# Editing a minibinder against ClpC1

The target was a portion of ClpC1 from Micrococcaceae, the ATP-binding subunit of the ATP-dependent Clp protease. Its site spanned several helices and loops, mixing hydrophobic patches with acidic and basic side chains. The binder was an 86-residue helical miniprotein.

Target sequence: MFERFASDTRRIVGYAMDEARDSGDRRLGTEHLLLGALHEPTATGVLGVTLQQAHAAAACLDAAALQAVGLSVAGFEPTSKPAPGRKPPFSSGAKAVMATMVHRATRQHAKEITTADLLLSLLEREEQDPVTALLAAMNVDRDAVRQRLAAPL

Starting binder: NDSFEGLSGEEKKIVREMMRAFNAPDDDTLAGRFEPILDGIFAILASLIAALAPDPEEAKKLYEILVKIYQITMRVLKKIDRKLHQ

A model of the two together, with the target as the first chain:
């Protein structure tokens, strides 16, 4: 049951771990869950953005943050890929997204936990959350996305 | 009654199984270590803005600045952590 019930989630978390590794981030955050979800056509269609746009937005946010504190992006580029090793820790926000996703799907008596459940949970994050910053940087209209995800098929 | 304990036994089992399958280590990153402190500071400053701002427009401006500072700080901690562990 769990295997079929959460197959989208396992796939997306796997992509999110790849995204964290490729960027050199040692923590799996809500932004990585969004990047992982953007590997799926459902997410790109609903959000109206591509994975490439999300990568560009994330890089811009990194550069802007470093510049705001007087640091240069060049000083912070990865110099080598770490060897395969331990799974990254989840941020507290990422854990909350996972729990909310399960509760939402179960409350609605869904037969499966889907990519849509994960996206809706990400959209519920607070204003200061990393995923909220990334969505804003891409000019994603969160209300419009919620409407599309709630619409009848 | 705890609202989080309102999850059914089946829901708790699903969440527990998901967390076990991912078996991630404890969060020892700079962002993870500072996040509770930064969350506390954010909450205090947000409350002070609500209590002390002269009007709702100034409260909104100050709040947006606070959100930006929080986002910048967390992002910088992430980049520093990455550099320290290269």
């Amino acid at each position: 049951m769990f295997e079929r019930f959460a197959s989208d989630t396992r796939r997306i978390v796997g992509y999110a771990m790849d995204e964290a590794r490729d960027s050199g981030d040692r923590r799996l955050g809500t932004e990585h869950l969004l990047l992982g979800a953007l590997h799926e056509p459902t997410a790109t269609g609903v959000l109206g953005v591509t994975l490439q746009q999300a990568h560009a937005a994330a890089a811009c946010l990194d550069a802007a943050a470093l510049q705001a504190v007087g640091l240069s992006v060049a000083g912070f580029e990865p110099t080598s890929k770490p060897a395969p090793g331990r799974k990254p820790p989840f941020s507290s926000g990422a854990k909350a997204v996972m729990a909310t996703m399960v509760h939402r799907a179960t409350r609605q008596h869904a037969k499966e936990i889907t990519t849509a459940d994960l996206l809706l949970s990400l959209l519920e994050r607070e204003e200061q959350d990393p995923v909220t910053a990334l969505l804003a940087a891409m000019n994603v209209d969160r209300d419009a996305v919620r409407q599309r995800l709630a619409a009848p098929l | 009654n705890d609202s989080f304990e309102g999850l059914s036994g089946e829901e708790k089992k699903i969440v527990r199984e998901m967390m076990r399958a991912f078996n991630a280590p404890d969060d020892d990153t700079l962002a993870g270590r500072f996040e509770p402190i930064l969350d506390g500071i954010f909450a205090i400053l947000a409350s002070l803005i609500a209590a002390l701002a002269p009007d709702p427009e100034e409260a909104k401006k100050l709040y947006e600045i606070l959100v930006k500072i929080y986002q910048i700080t967390m992002r910088v901690l992430k980049k520093i952590d990455r550099k320290l562990h290269q």

Every structure and binding outcome here came from computation, not experiment.

At the start, binder helix 2 lay against target Met98 and Val102, the following loop met target Arg26, Arg27 and Pro89, and helix 4 ran past target Asp62 and Ala65. A script chose the edits, always in the binder, and applied them to the running best, initially the starting design.

## 1. Tyr70→Gln/Arg75→Asn

The predicted binding outcome for Tyr70→Gln/Arg75→Asn, compared with the running best, was a loss. Gln70 still touched target Gln128. Arg75 had formed a salt bridge with target Asp62 and leaned on Leu61; the shorter, neutral Asn hydrogen-bonded to Asp62 but missed Leu61. Losing the charge pair plausibly hurt, though neither edit was isolated.

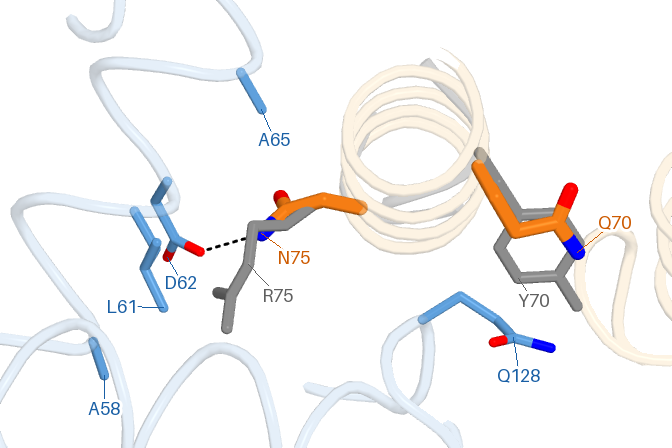
Arg75→Asn and Tyr70→Gln near target Leu61, Asp62, Ala65 and Gln128, with old side chains gray, new ones orange and target residues blue. These views use one predicted model apiece and draw its polar contacts as dashes; the text goes by what most predictions agree on, which may be fewer bonds.

## 2. Pro25→Ile/Tyr70→Ser

In terms of predicted binding, Pro25→Ile/Tyr70→Ser made the binder inferior to the running best. Pro25 had nestled against target Lys87, Pro88 and Pro89, whereas Ile only grazed Pro89. Ser70 kept contact with target Gln128, but binder Glu35 lost its salt bridge to target Arg27. Proline's rigid ring may have helped position this loop.

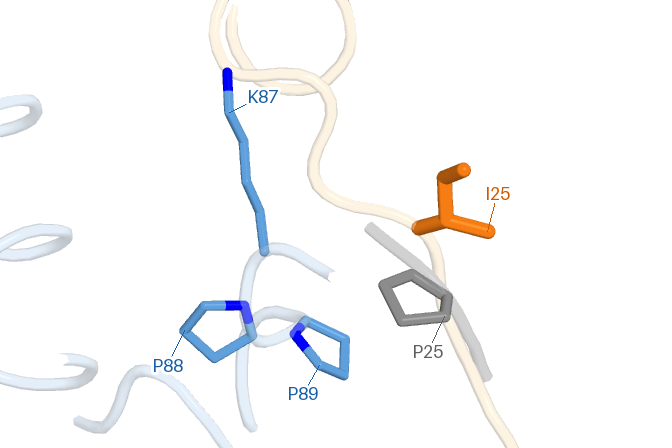
Pro25→Ile beside target Lys87, Pro88 and Pro89.

## 3. Glu17→Arg/Phe22→Val/Arg82→Lys

So, Glu17→Arg/Phe22→Val/Arg82→Lys versus the running best: the variant was predicted to bind far more weakly. It could not be placed reliably on the target. Glu17 had been peripheral, but Phe22 had covered target Val13, Met17 and Phe90, and Arg82 had hydrogen-bonded to the backbone of target Ser23 and Phe76. Val offers less hydrophobic surface and Lys fewer hydrogen-bonding options, so either could have contributed.

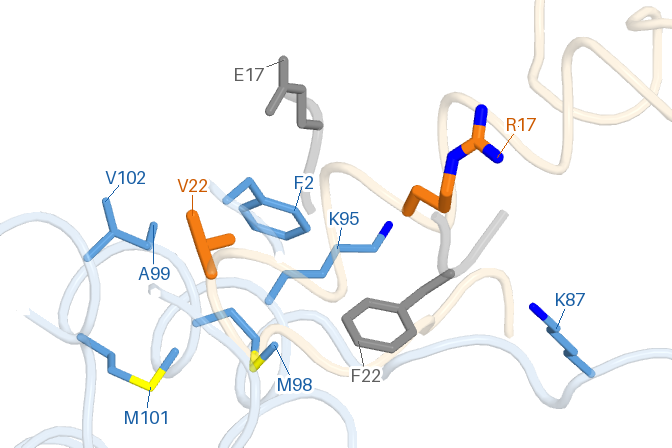
Phe22→Val and Glu17→Arg overlaid on the earlier pose, with target Phe2, Lys87, Met98 and Val102.

## 4. Phe22→Tyr/Thr29→Met

Against the running best, the computed outcome for Phe22→Tyr/Thr29→Met was a large loss. Again, no dependable complex emerged. Tyr added a hydroxyl to a ring in greasy surroundings, while Met replaced a small residue touching target Arg26. With the Val variant, this suggested that position 22 needed both bulk and nonpolar character, though companion edits clouded both results.

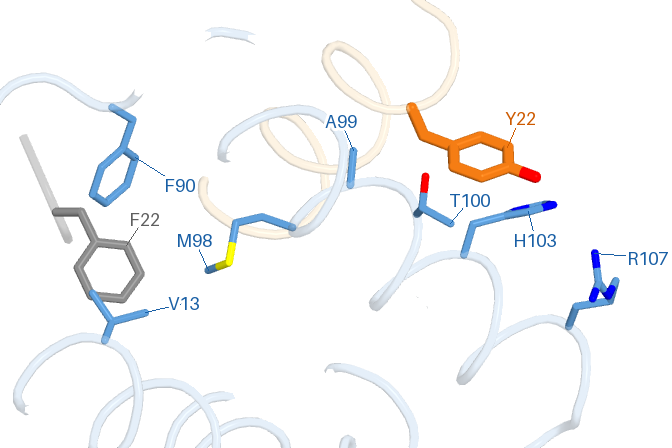
Phe22→Tyr overlaid on the earlier pose, with target Val13, Phe90 and Met98.

## 5. Ala21→Tyr/Gly32→Gln

Ala21→Tyr/Gly32→Gln presumably left the binder far inferior to the running best in predicted binding. Both original residues had only brushed the target. Tyr21 now reached target Phe2 and Gln32 hydrogen-bonded to target Arg27, but binder Pro25 came away from target Pro88 and Pro89. The added bulk may have displaced the loop, outweighing the new contacts.

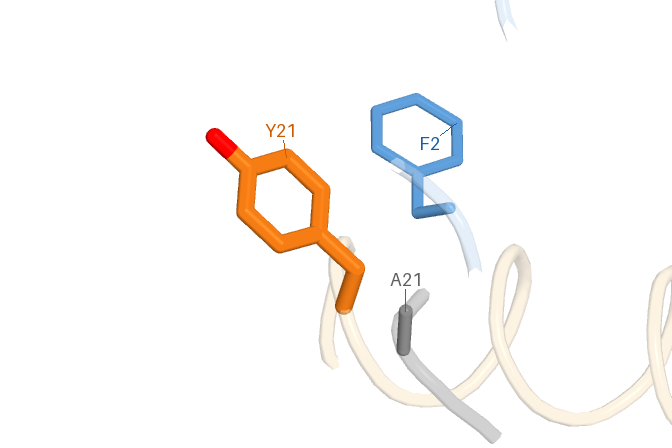
Ala21→Tyr beside target Phe2.

## 6. Glu11→Ala/Val67→His/Arg75→Glu

Glu11→Ala/Val67→His/Arg75→Glu was expected to bind much more weakly than the running best. Its position on the target became uncertain. Glu11 had touched target Thr106, and Val67 had met target Glu127 and Gln128. The clearest suspect was Glu75, which put a negative charge where Arg had paired with target Asp62.

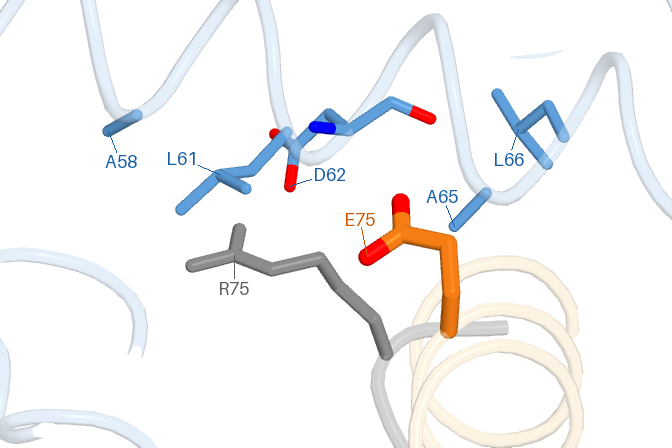
Arg75→Glu overlaid on the earlier pose, with target Leu61, Asp62 and Ala65.

## 7. Pro25→Glu/Val76→Asp

For Pro25→Glu/Val76→Asp, the modelled outcome relative to the running best was a heavy loss. No trustworthy binding mode was found. Val76 had rested on target Ala65 and Val69, a nonpolar patch where burying a carboxylate should be costly. Glu25 also removed the ring that had fitted against target Pro88 and Pro89.

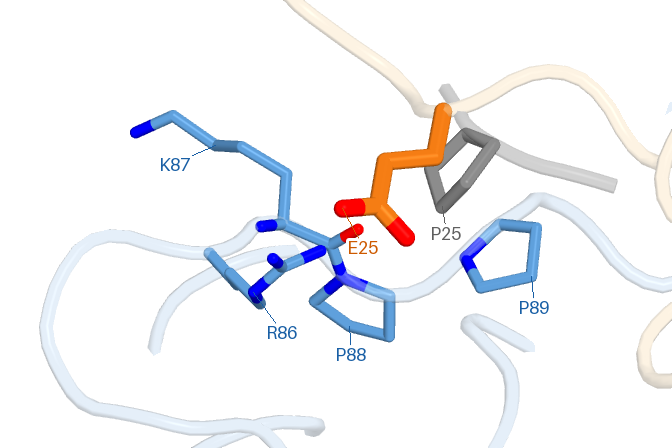
Pro25→Glu near target Arg86, Lys87, Pro88 and Pro89.

## 8. Ile14→Val/Gly32→Arg/His85→Gln

In predicted binding, Ile14→Val/Gly32→Arg/His85→Gln made the binder much worse than the running best. The complex could not be modelled with confidence. Val trimmed a side chain touching target Val102, and Gln replaced a hydrogen-bond partner of target Arg26. Arg32 brought bulk and like charge toward target Arg27; as with Gln32, crowding was a possible cause.

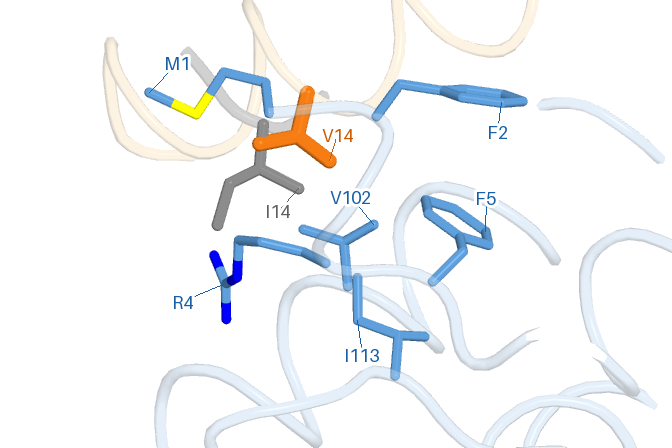
Ile14→Val with target Phe2, Phe5 and Val102.

## 9. Asp28→Trp/Ile72→Val

So, Asp28→Trp/Ile72→Val versus the running best: predicted binding was far weaker. The variant had no convincing placement. Trp could not reproduce Asp28's salt bridge to target Arg26 and added a large ring to the loop. That looked more disruptive than shortening Ile72, which had touched target Ala65 and Ala68.

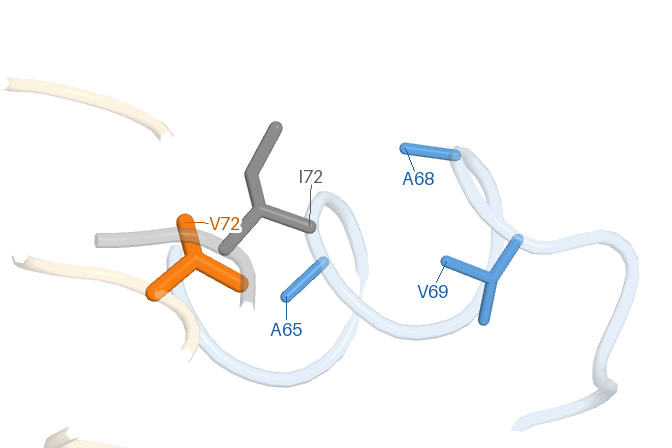
Ile72→Val overlaid on the earlier pose, with target Ala65, Ala68 and Val69.

## 10. Ile72→Thr/Lys78→Asp/His85→Asn

The predicted outcome for Ile72→Thr/Lys78→Asp/His85→Asn, set against the running best, was a gain. Lys78 had paired with target Asp25 and Glu31; Asp78 paired with target Arg27 instead. Meanwhile, binder Arg75 picked up Glu31 and binder Lys79 picked up Asp25, so both target acids still had partners.

Thr72 kept target Ala65 but lost Ala68, and Asn85 touched target Arg26 without the former hydrogen bond. The reorganized charges offered a plausible explanation, though no edit was tested alone. All three were carried forward.

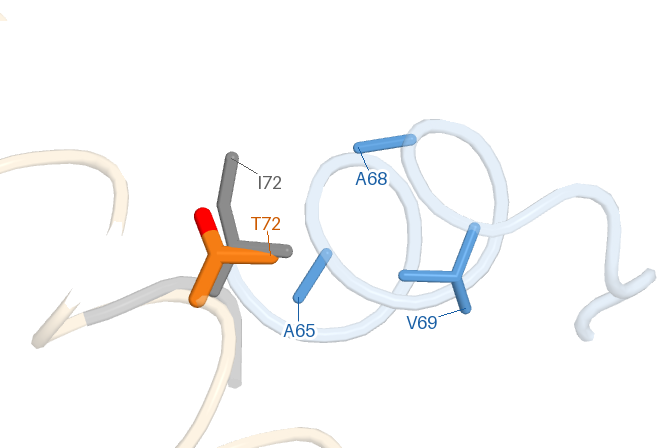
Ile72→Thr beside target Ala65, Ala68 and Val69.

## 11. Ser3→Ala/Ala24→Met

As modelled, Ser3→Ala/Ala24→Met made the binder inferior to the running best. Ala3 gained contact with target Lys95 and Ala96, and Met24 reached beyond target Phe90 to Met17. However, binder Phe22 lost Phe90, Arg75 lost its bridge to target Glu31, and Asp78 sat near that same acid. Those disturbances may have outweighed the extra packing.

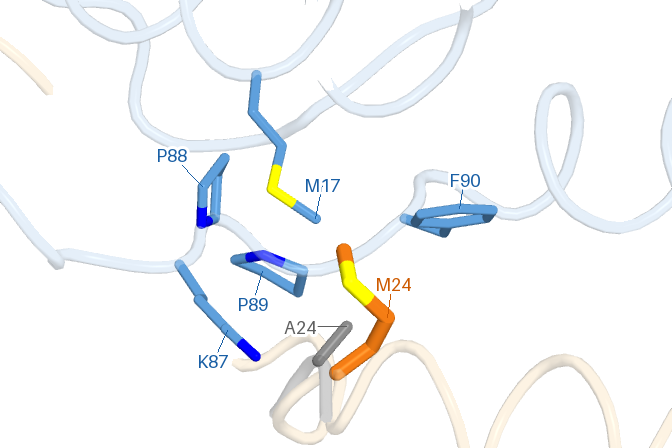
Ala24→Met near target Met17, Pro89 and Phe90.

## 12. Phe4→Met/Thr72→Gln

Phe4→Met/Thr72→Gln and the running best were predicted to bind about equally. Met4 gave up Phe's contacts with target Lys95 and Ala99, while binder Ser3 met target Lys95 and Ala96, perhaps compensating. Gln72 touched target Ala65 just as Thr had, suggesting this position tolerated polar side chains of different lengths.

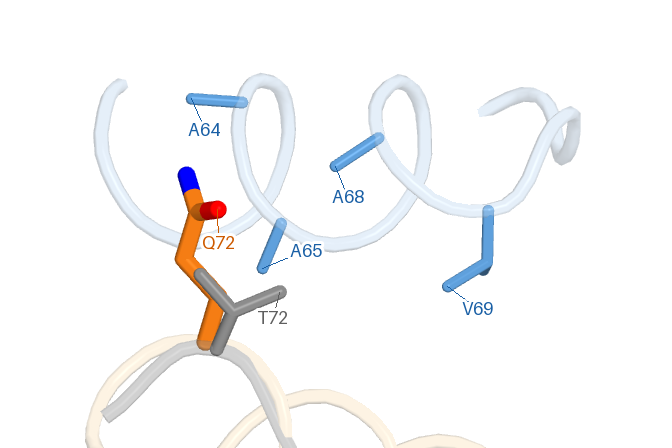
Thr72→Gln beside target Ala65, Ala68 and Val69.

## 13. Phe4→Met/Ala31→Pro

The computed outcome for Phe4→Met/Ala31→Pro, compared with the running best, was a wash. Met4 again made no lasting contact, and binder Ser3 again met target Lys95 and Ala96. Pro31 lay more firmly against target Arg27 than Ala had, without evident benefit. Phe4 appeared dispensable in this pose.

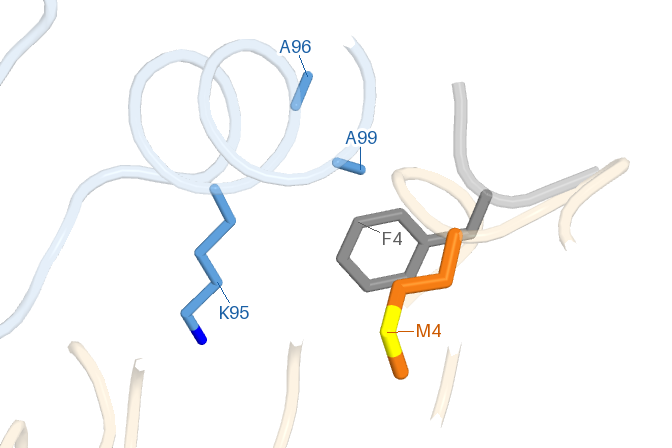
Phe4→Met near target Lys95, Ala96 and Ala99.

## 14. Gly6→Leu/Met18→Ile/Ala31→Val

In terms of predicted binding, Gly6→Leu/Met18→Ile/Ala31→Val was on par with the running best. The pose nevertheless shifted: where Met18 had touched target Met98, Ile met Phe2, Phe5, Val13 and Met17. Val31 leaned on target Arg27, and Leu6 found no stable partner. Contacts with target Ala99 and His103 disappeared, so one set of interactions apparently replaced another of similar value.

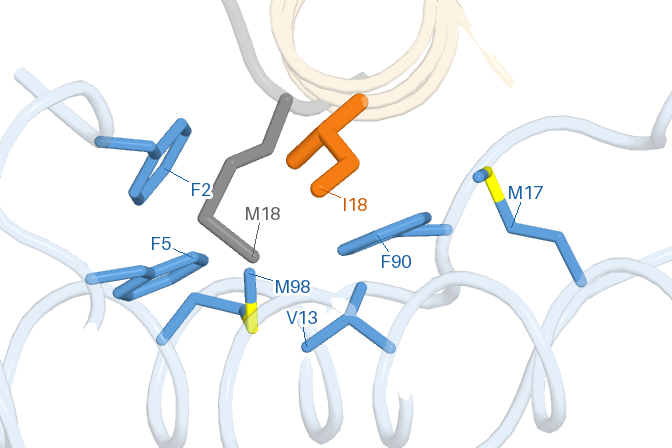
Met18→Ile with the old binder overlaid on the new pose, showing target Phe2, Phe5, Val13, Met17 and Met98.

## 15. Asp81→Thr/Lys83→Leu/Gln86→Asp

So, Asp81→Thr/Lys83→Leu/Gln86→Asp versus the running best: the variant was expected to bind more weakly. Thr81 touched target Arg26 but lost the salt bridge. Leu83 kept target Phe76 but could not hydrogen-bond to the Gly75 backbone, and Asp86 lost Gln's hydrogen bonds to target Thr79. Each edit removed a polar attachment, so the cost may have been shared.

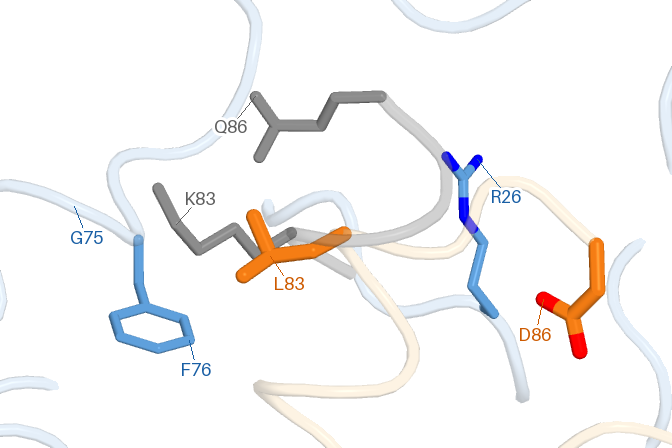
Gln86→Asp and Lys83→Leu with the old binder overlaid on the new pose, showing target Arg26, Gly75 and Phe76.

## 16. Met19→Ile/Lys79→Leu

With the running best as the comparison, the predicted outcome for Met19→Ile/Lys79→Leu was a gain. Leu79 gave up Lys's salt bridges to target Asp25 and Asp62, but stayed against Asp62 and added hydrophobic contact with target Leu66. The pose shifted, and Ile19 met target Phe2 where Met had touched Phe90 and Lys95.

Binder Glu11 now paired with target Arg10, and Glu17 reached target Met17 and Lys87, while contacts with target Ala99 and His103 vanished. Better nonpolar packing and the new seating could both have helped, although variant 14 suggested that a shift alone need not pay. Both edits were kept.

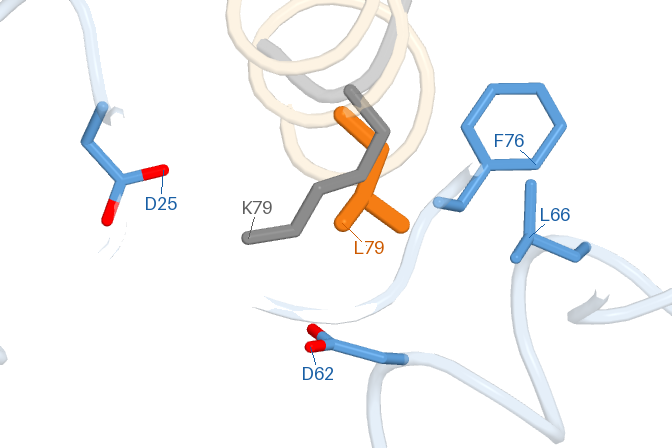
Lys79→Leu among target Asp25, Asp62, Leu66 and Phe76.

## 17. Ile44→Thr/Thr73→Ile

Ile44→Thr/Thr73→Ile left predicted binding level with the running best. Neither position touched the target consistently, before or after, which probably explained why exchanging polar and nonpolar side chains mattered so little.

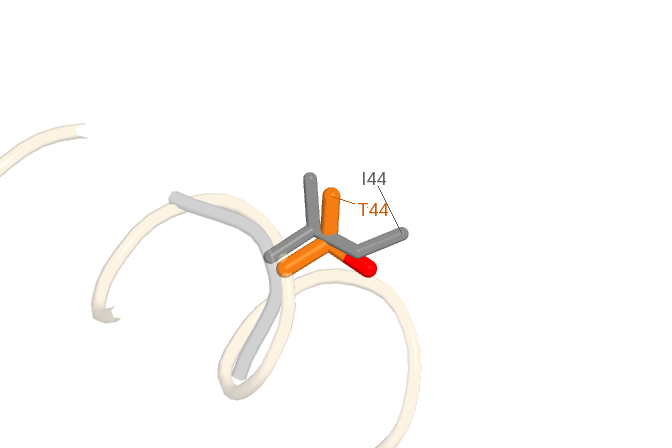
Ile44→Thr, with no target residue close enough to draw.

## 18. Asp78→Glu/Leu79→Ile

Asp78→Glu/Leu79→Ile was computed to bind about as well as the running best. Glu78 preserved the salt bridge to target Arg27. Ile79 retained target Asp62 and Leu66 and added Phe76, while binder Arg82 lost its hold on target Phe76 and Pro78. Chemical class seemed to matter more than exact shape here.

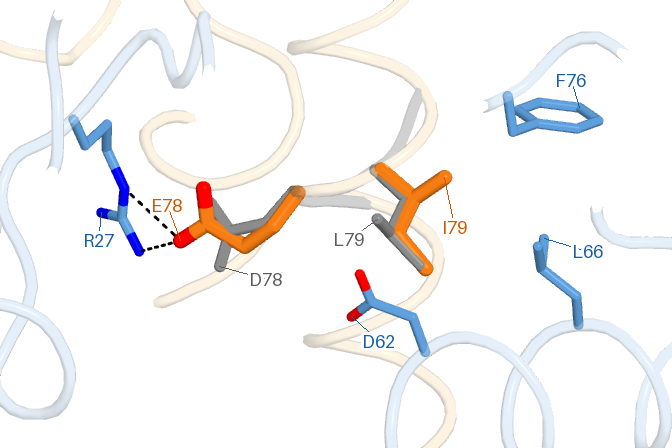
Leu79→Ile and Asp78→Glu with target Arg27, Asp62, Leu66 and Phe76.

## 19. Ile80→Arg/Asn85→Thr

The predicted outcome for Ile80→Arg/Asn85→Thr, relative to the running best, was a loss. Position 80 only skimmed target Phe76 either way. Thr85 stayed against target Arg26 but lost Asn's hydrogen bond to the target Gly24 backbone. Binder Lys83 also lost its bond to target Gly75, and Asp78 approached target Glu31. Any of these could have contributed.

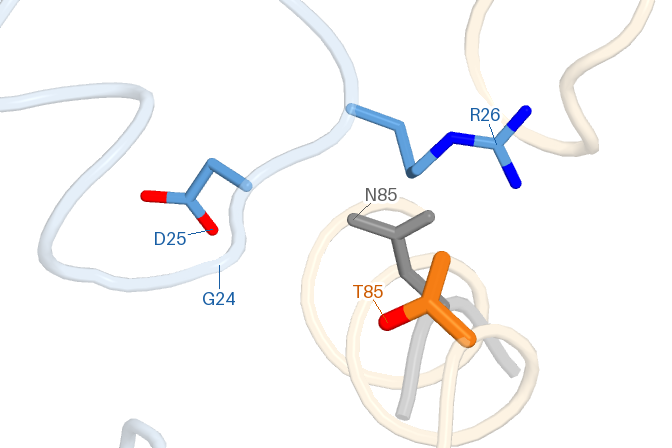
Asn85→Thr near target Gly24, Asp25 and Arg26.

## The resulting design

The overall best was variant 16, carrying Met19→Ile/Ile72→Thr/Lys78→Asp/Lys79→Leu/His85→Asn. Its predicted binding was far better than the starting design's, with a confidently modelled interface.

Final binder: NDSFEGLSGEEKKIVREMIRAFNAPDDDTLAGRFEPILDGIFAILASLIAALAPDPEEAKKLYEILVKIYQTTMRVLDLIDRKLNQ

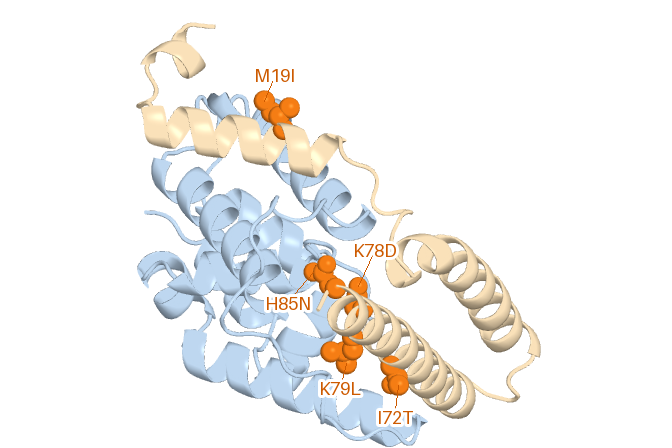
The whole final complex, with the target pale blue, the binder pale orange and side chains differing from the start as orange spheres.

## What the target wanted

The predictions favored a hydrophobic face on binder helix 2, with Met18, Ile19 and Phe22 gathered around target Phe2, and Phe22 also meeting target Phe90 and Met98. On helix 4, they favored nonpolar Val76 against target Ala65 and Val69, and Leu or Ile at 79 against target Leu66.

Around these patches, they favored complementary charges: binder Arg75 for target Glu31 and Asp62, Asp or Glu at 78 for target Arg27, and Asp81 for target Arg26. Binder Arg82, Lys83, Asn85 and Gln86 supplied hydrogen bonds to the target's backbone.

Because edits always came in groups, the cautions remained inferences. The predictions disfavored replacing binder Phe22, Pro25 or Arg75, putting an acid at 76, adding bulk at 21, 24, 28 or 32, and stripping the polar attachments from the C-terminus.